# Designing a minibinder for a strand edge of a bacterial dehydratase

An exposed β-strand poses two chemical problems for a binder. Its backbone needs hydrogen-bond partners in the proper register, and the side chains around it, some greasy and some charged, need compatible neighbours once water is displaced. The site considered here, on 3-hydroxyacyl-[acyl-carrier-protein] dehydratase from Mucilaginibacter, combined such a strand with an adjacent helix and loop.

Target sequence: MLKDSLYTVNALKHADQQIEAMLVLHPGHAIFKGHYPTQPVLPGACMLQMIKEVLEQALDRQLQLIKAGQIKFLNMIDPEKNAEVGMLIKYIPEDNLLKVTATLTTADGAACKLQGMFQLN

Starting 67-residue minibinder: MTEEEFDEFLEILRKIMGAEIISKNLDEDKGEGIAYFRRGDEIFEVVIKEEPNGALEVFLDKIYTRR

Structure prediction before any mutation:
């Protein structure tokens, strides 16, 4: 779980099957010491996990990603330059599935876009 | 994308999917990766493609259910 370790949720608004969140990254986290220790970047897979964790918090349910028609990682996030990350999640429940679109943004623009399906547990 | 970056991506994805890695292959020169995951009787295919601008696209889908 990356929440409260890699990032903190500073604001979360959940209404009308839409979640808007403001996240703050912690630049000192060990995950930023990968291949580029002098210029840390947030790994794309972490962006996916952040989406999953925020969605789980908002719904108070456990979820598993089971399909992604497209996940795009558009811009790198340098946590020292852009520690604030905006997240927009829209979802449509269908039985035990959620059809999800999500976007992560910084001051530099969109960093990640997801179109996929999660399974409720 | 390097092999280390690919491995780190797949490890996080394994947890997100609630699945286990069966196999993986990365073509570093083309920036193309493929991995197969199992969750119970289900097998999933993950394809990762690096675009010329450095962006990544990831496709994930179930490919069959074991009987």
């Amino acid at each position: 779980m990356l929440k409260d370790s890699l990032y903190t949720v500073n604001a979360l608004k959940h209404a009308d099957q839409q979640i808007e969140a403001m996240l703050v990254l912690h630049p000192g986290h060990a995950i930023f010491k990968g291949h580029y220790p002098t210029q840390p970047v947030l790994p794309g897979a972490c962006m996916l996990q952040m989406i999953k964790e925020v969605l789980e918090q908002a719904l108070d349910r456990q979820l598993q990603l089971i399909k992604a028609g497209q996940i795009k990682f558009l811009n790198m996030i340098d946590p020292e330059k852009n520690a604030e990350v905006g997240m927009l999640i829209k979802y449509i429940p269908e039985d035990n599935l959620l059809k999800v679109t999500a976007t992560l943004t910084t001051a530099d623009g969109a960093a990640c876009k997801l179109q996929g399906m999660f399974q409720l547990n | 994308m390097t092999e280390e970056e690919f491995d780190e991506f797949l490890e996080i994805l394994r947890k997100i999917m609630g699945a286990e890695i069966i196999s993986k292959n990365l073509d570093e020169d083309k920036g193309e990766g493929i991995a197969y995951f199992r969750r119970g009787d289900e097998i999933f295919e993950v394809v990762i493609k690096e675009e010329p601008n450095g962006a990544l696209e990831v496709f994930l889908d179930k490919i069959y259910t074991r009987r």

All structures and binding effects described here were predicted by computation, and none was measured in an experiment.

In the starting model, Leu56, Val58 and Leu60 on the binder's fourth strand made backbone hydrogen bonds with target Phe73, Ile71 and Ala68, respectively. The binder's first helix laid Phe9, Ile12 and Ile16 against the target helix, while binder Arg39 and Phe44 met target Gln64 and Ile66. Each round applied mutations to the running best, initially this design. Below, residues belong to the binder unless identified as the target's.

## The first helix and its surroundings

Round 1 combined Glu5Lys with Phe44Met and gave a poorer predicted binder. Glu5 had hydrogen-bonded to target Tyr36, and Phe44, on the third strand, had rested against target Ile66. Lysine reversed the charge and could not accept a hydrogen bond, while methionine replaced a rigid ring with a flexible chain. Either could have been responsible, but the variant could not be placed reliably on the target, so its contacts were unknown.

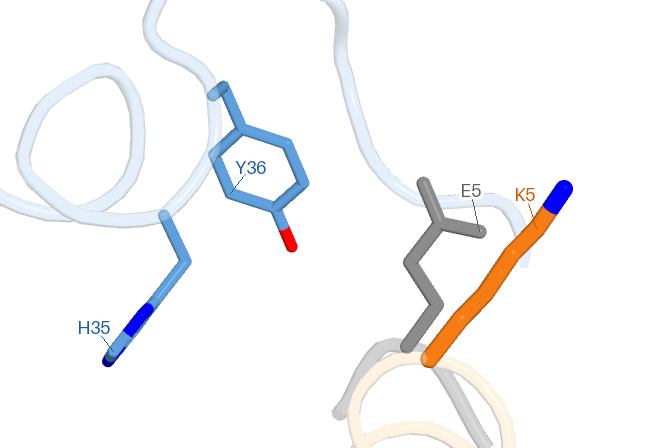
Glu5Lys is shown near target His35 and Tyr36, with the old side chain in gray, the new one in orange and target residues in blue. Each close-up shows one of several predicted models, with close polar atoms joined by dashes; the text goes by what most predictions agree on, which may be fewer bonds.

In round 2, Glu5Arg and Leu13Ile scored below the running best. Again no dependable complex emerged. Leu13 had only grazed target Leu48 and Leu65, although a β-branched replacement might have disturbed the helix. Both rounds had exchanged the partner of target Tyr36 for a cation, which suggested a preference for glutamate without isolating it.

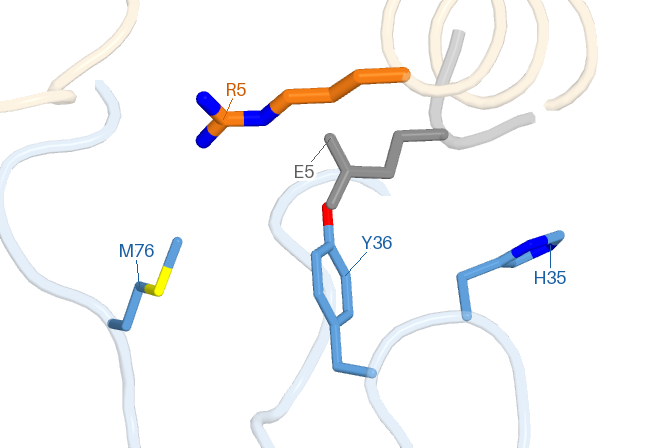
Glu5Arg is shown with target His35, Tyr36 and Met76.

Round 3 introduced Phe9Trp and Ile16Tyr, for a predicted loss. Phe9 had contacted target Ala45 and Phe73. Ile16 had nestled among target Leu48, Gln49, Lys52 and Leu65, making a backbone hydrogen bond to the last. Larger side chains may have crowded these sites, but the variant's position was too uncertain to show this.

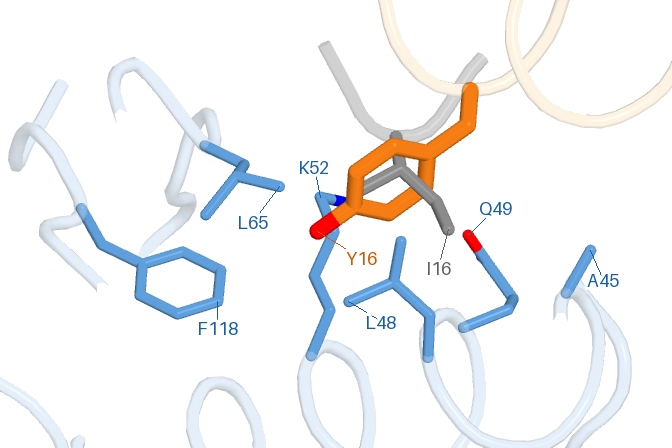
Ile16Tyr is shown among target Ala45, Leu48, Gln49, Lys52, Leu65 and Phe118.

## The pairing strand and the periphery

Ala55Pro and Phe59Tyr, in round 4, left predicted binding essentially unchanged. Ala55 had brushed target Phe73 and Leu74, whereas proline packed against the leucine. Tyr59 preserved the ring's contact with target Gly69 and added packing and a hydrogen bond to target Gln70. An exposed hydrogen bond often merely replaces one with water, which may explain the lack of benefit. Neither mutation was kept.

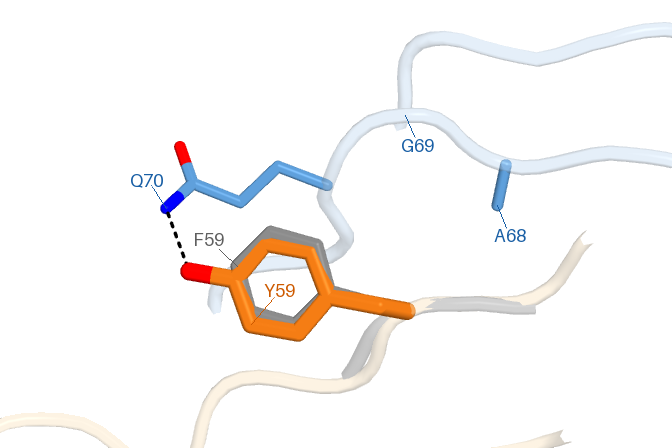
Phe59Tyr is shown beside target Ala68, Gly69 and Gln70.

Round 5 paired Gly18Ser with Phe59Lys and scored about level with the running best. Loop residue 18 remained at the fringe of target Gln64, and Lys59 only skimmed target Ala68 and Gly69. Elsewhere, Glu5 and Phe9 gained packing against target Tyr36 and Leu48, respectively, while Asp61 lost target Lys67. The ring at position 59 appeared dispensable, and the starting design stayed in place.

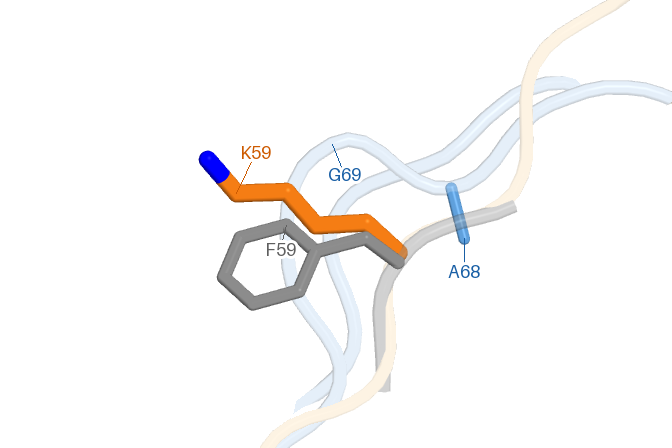
Phe59Lys is shown beside target Ala68 and Gly69.

In round 6, Glu51Tyr and Tyr64Ala produced a better predicted binder, which became the running best. Neither position, on the third and fourth strands respectively, touched the target consistently before or after mutation. The contacts therefore did not explain the gain, though an effect on the binder's own sheet was possible.

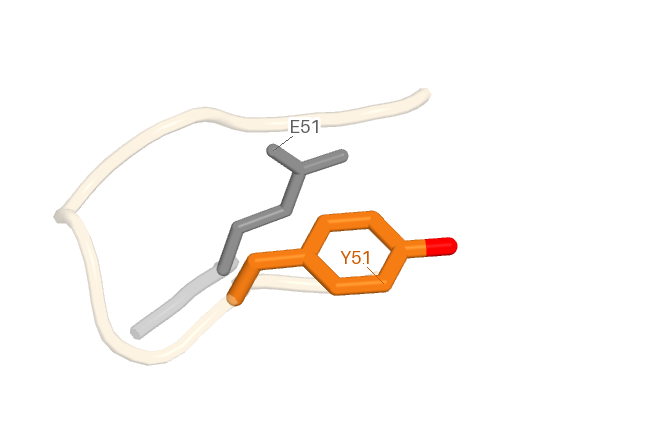
Glu51Tyr is shown with no target residue near enough to be drawn.

## Around target Gln64 and Ile66

Round 7 tested Phe44Leu alone, and the mutation was expected to reduce affinity. Leucine scarcely reached target Ile66, which the ring had covered. Arg39 also rearranged, giving up its hydrogen bonds to target Gln64 and Gln119 to lie against target Ile66 and bond to the backbone of target Leu65. The ring thus seemed both to supply packing and to help position the arginine.

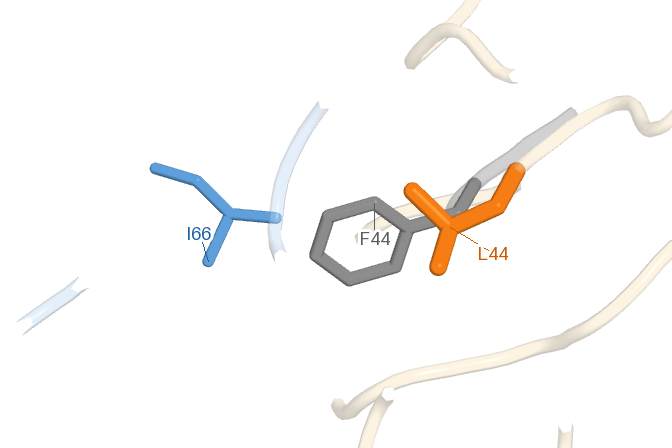
Phe44Leu is shown with target Ile66.

Round 8 combined Gly18Leu with Phe44Leu and scored below the running best. Leu18 now packed against target Gln64, Met17 engaged target Gln64 and Leu65, and Phe9 reached target Gly44. Yet Leu44 again made little contact with target Ile66, and Arg39 again lost both glutamine partners. The added contacts apparently could not compensate.

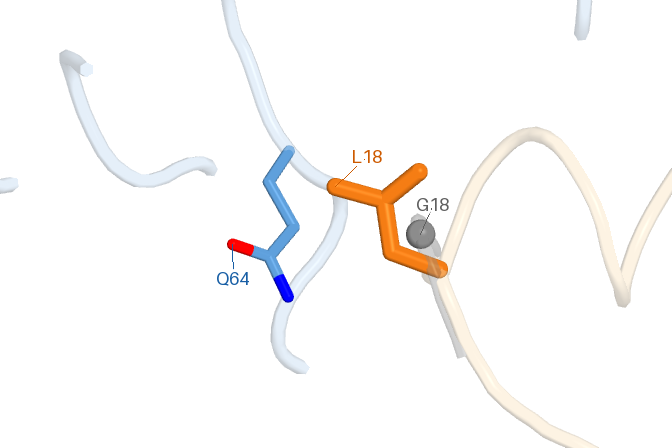
Gly18Leu is shown with target Gln64.

## Along the paired strands

Leu60Phe, the sole mutation of round 9, brought a predicted loss. Leu60 had fitted against target Leu65, Ile66, Lys67 and Ala68 while its backbone secured one end of the strand pairing. With phenylalanine, no convincing bound arrangement was found. Since both side chains are hydrophobic, size or shape was the likely difficulty.

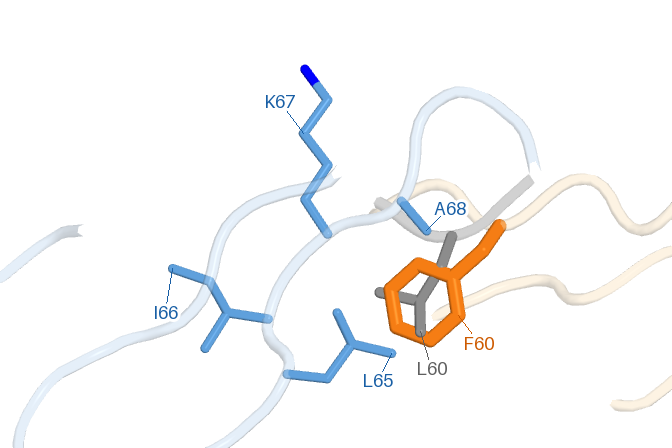
Leu60Phe is shown with target Leu65, Ile66, Lys67 and Ala68.

Round 10 introduced Glu57Asp and Asp61Ser, giving a poorer predicted binder. Glu57 had hydrogen-bonded to target Gln70 and lain against target Lys72, but aspartate, shorter by a methylene group, hardly reached either. Ser61 lost the contact with target Lys67, and Arg39 lost its bond to target Gln119. The cost could not be assigned to either mutation alone.

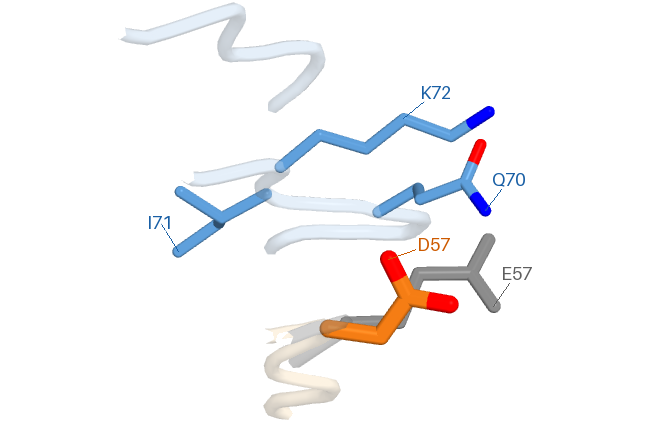
Glu57Asp is shown opposite target Gln70, Ile71 and Lys72.

In round 11, Glu57Val and Val58Ala made no appreciable difference to predicted affinity and were not retained. Val57 exchanged the hydrogen bond to target Gln70 for packing and still contacted target Lys72. Ala58 kept both its backbone bond and its packing with target Ile71. Position 57 therefore did not seem to require a charge, although valine's preference for strands might have offset a cost of alanine next door.

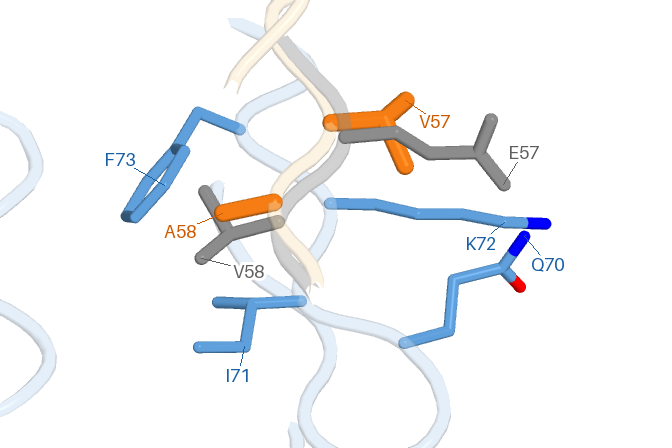
Val58Ala and Glu57Val are shown with target Gln70, Ile71, Lys72 and Phe73.

The round 12 mutations, Phe9Tyr and Leu60Ile, were together expected to reduce affinity. Tyr9 retained target Ala45 and Phe73 as neighbours and added target Gly44. Ile60 preserved the backbone bond to target Ala68 but no longer packed against target Ile66, and Asp61 lost target Lys67. Moving the branch point at position 60 may have spoiled the fit, or the new hydroxyl at position 9 may have been costly to bury.

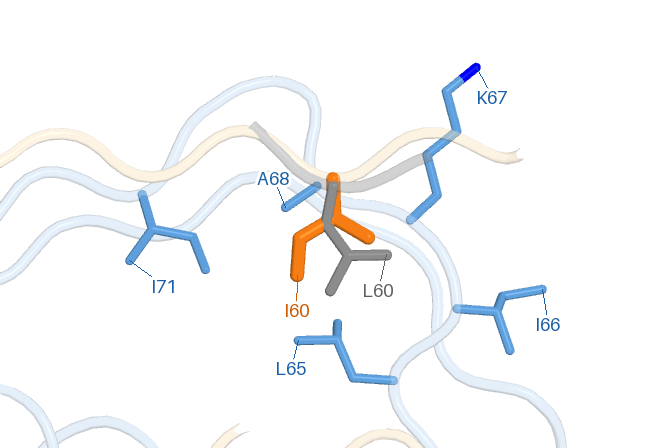
Leu60Ile is shown with target Leu65, Ile66, Lys67, Ala68 and Ile71.

## The two ends of the target strand

Round 13 joined Glu3Gln to Ala55Thr for a predicted gain, and both were carried forward. Helix residue 3 had no lasting target contact in either form. Thr55 lightly touched target Phe73, as alanine had, and also skimmed target Leu74. Meanwhile, Glu4 acquired a hydrogen bond to target His35. That bond or threonine's suitability for strands could have helped, but the two mutations were not tested separately.

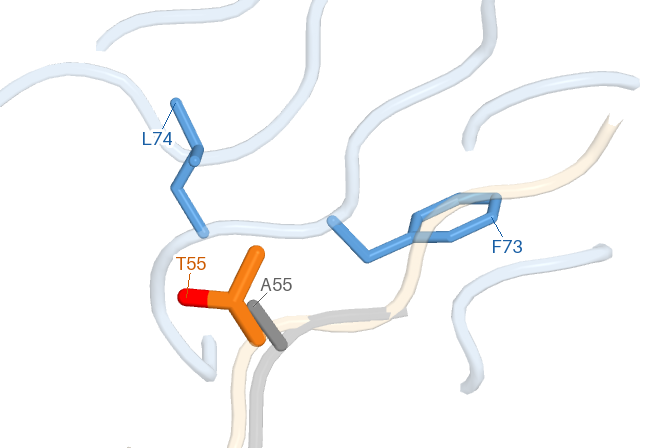
Ala55Thr is shown near target Phe73 and Leu74.

With Phe44Tyr, round 14 scored above the running best and replaced it. Tyrosine packed against target Ile66 just as phenylalanine had, while Glu4 lost its contacts with target His35. Set beside the leucine variants, this suggested that an aromatic ring suited position 44. The contacts did not reveal why the hydroxyl helped, although a polar tip can suit a partly exposed ring.

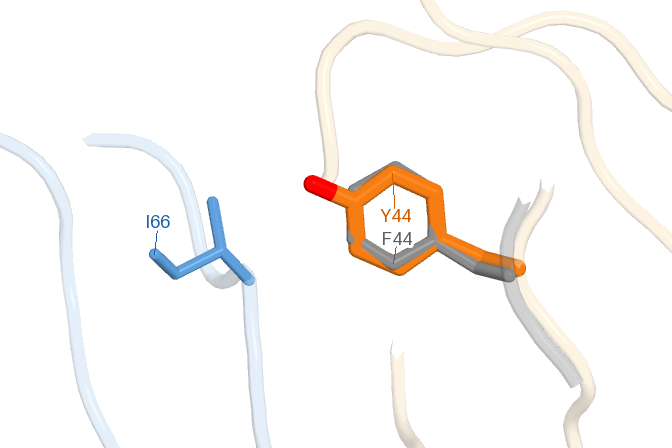
Phe44Tyr is shown with target Ile66.

Round 15, comprising Met17Thr and Leu60Tyr, yielded a poorer predicted binder. Tyr60 kept the backbone bond to target Ala68 but lost contact with target Leu65. Thr17 packed against that leucine, which methionine had only brushed, and Asp61 formed a salt bridge with target Lys67. Given the result for Leu60Phe alone, the ring at position 60 was the likelier cause.

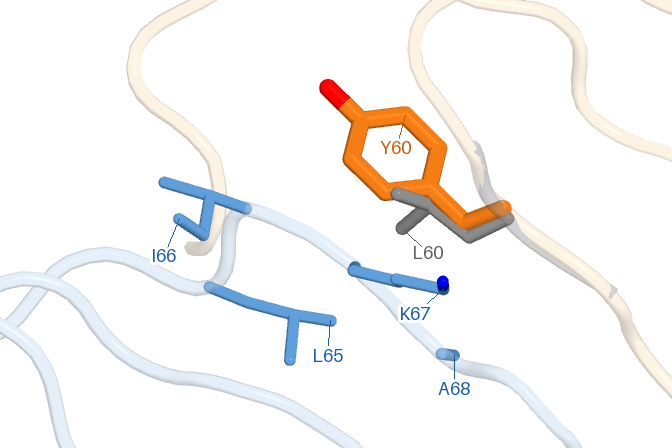
Leu60Tyr is shown with target Leu65, Ile66, Lys67 and Ala68.

## Around target Lys72 and Phe73

In round 16, Ile12Ser and Leu56Val were expected to enhance affinity, and the pair entered the running best. Serine gave up most of isoleucine's contact with target Ala45. Val56 maintained both the backbone bond and the packing with target Phe73, while Asp61 lost its contact with target Lys67. No new contact accounted for the gain. Valine may have stabilized the strand, or a smaller residue 12 may have let the helix settle more comfortably.

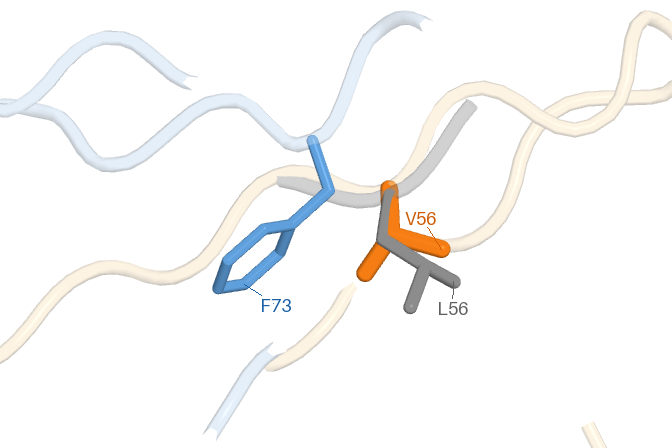
Leu56Val is shown with target Phe73.

Round 17 tested Glu57Asp by itself, with no clear predicted gain or loss. In this background Glu57 lay against target Lys72 without bonding to target Gln70. Aspartate formed a salt bridge with the lysine instead, and Thr55 packed against target Leu74. The exchange seemed roughly even, so the loss in round 10 may have reflected Asp61Ser or the earlier background. Glutamate was retained.

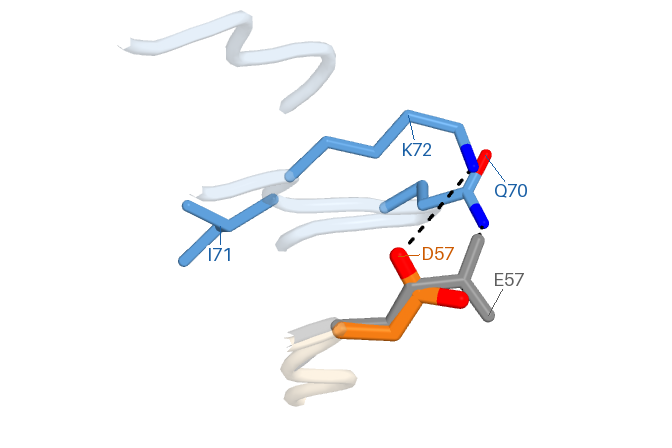
Glu57Asp is shown with target Gln70, Ile71 and Lys72.

Val56Gln, in round 18, scored on a par with the running best and was not adopted. Glutamine preserved the backbone bond and packing with target Phe73, and Thr55 again met target Leu74. Leucine, valine and glutamine had all supported the same interactions, suggesting that backbone pairing mattered more here than branching or hydrophobicity.

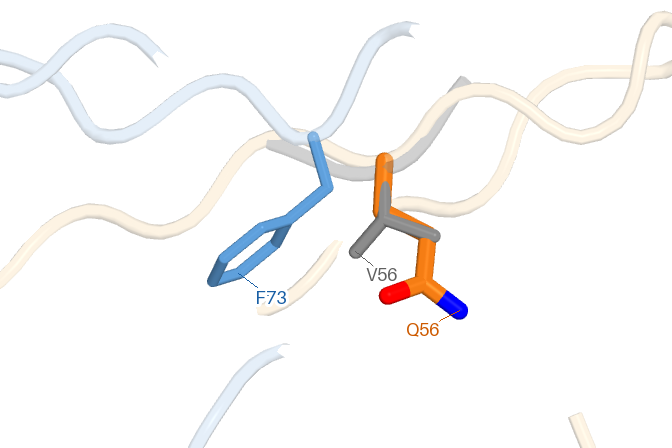
Val56Gln is shown with target Phe73.

## The interface as a whole

The best design overall came from round 16 and was a far better predicted binder than the start, with a confidently modelled interface. It carried Glu3Gln, Ile12Ser, Phe44Tyr, Glu51Tyr, Ala55Thr, Leu56Val and Tyr64Ala.

Final sequence: MTQEEFDEFLESLRKIMGAEIISKNLDEDKGEGIAYFRRGDEIYEVVIKEYPNGTVEVFLDKIATRR

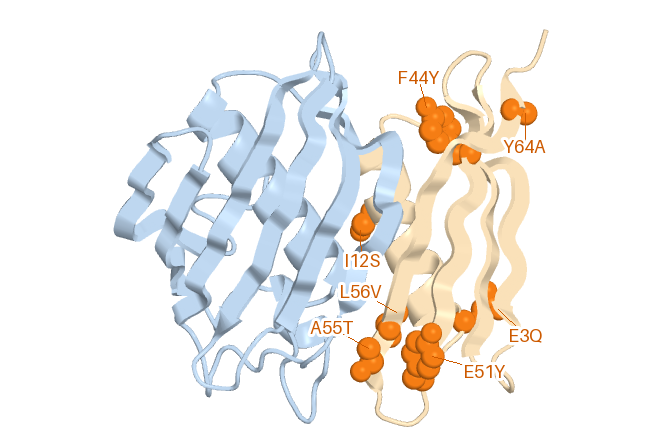
The final complex is shown with the target in pale blue, the binder in pale orange and the side chains that differ from the start as orange spheres.

The predictions favored a binder strand pairing through positions 56, 58 and 60 with target Phe73, Ile71 and Ala68. Leucine was preferred at 60, while positions 56 to 59 tolerated varied side chains, and added polar contacts there brought no evident benefit. Against target Ile66, the models favored an aromatic residue at 44, with tyrosine the best of those tried, alongside Arg39 bonding to target Gln64 and Gln119.

On the helix, the favored design used hydrophobic Phe9 and Ile16 to cover the patch formed by target Ala45, Leu48, Leu65 and Phe73, and a small serine sufficed at 12. Glu5 and Glu8 supplied hydrogen bonds to target Tyr36 and His35, respectively. The clearest changes to avoid, according to the predictions, were leucine at 44 and phenylalanine at 60. Evidence from paired mutations also argued, less firmly, against isoleucine or tyrosine at 60, a positive charge at 5, bulkier aromatics at 9 and 16, and serine at 61.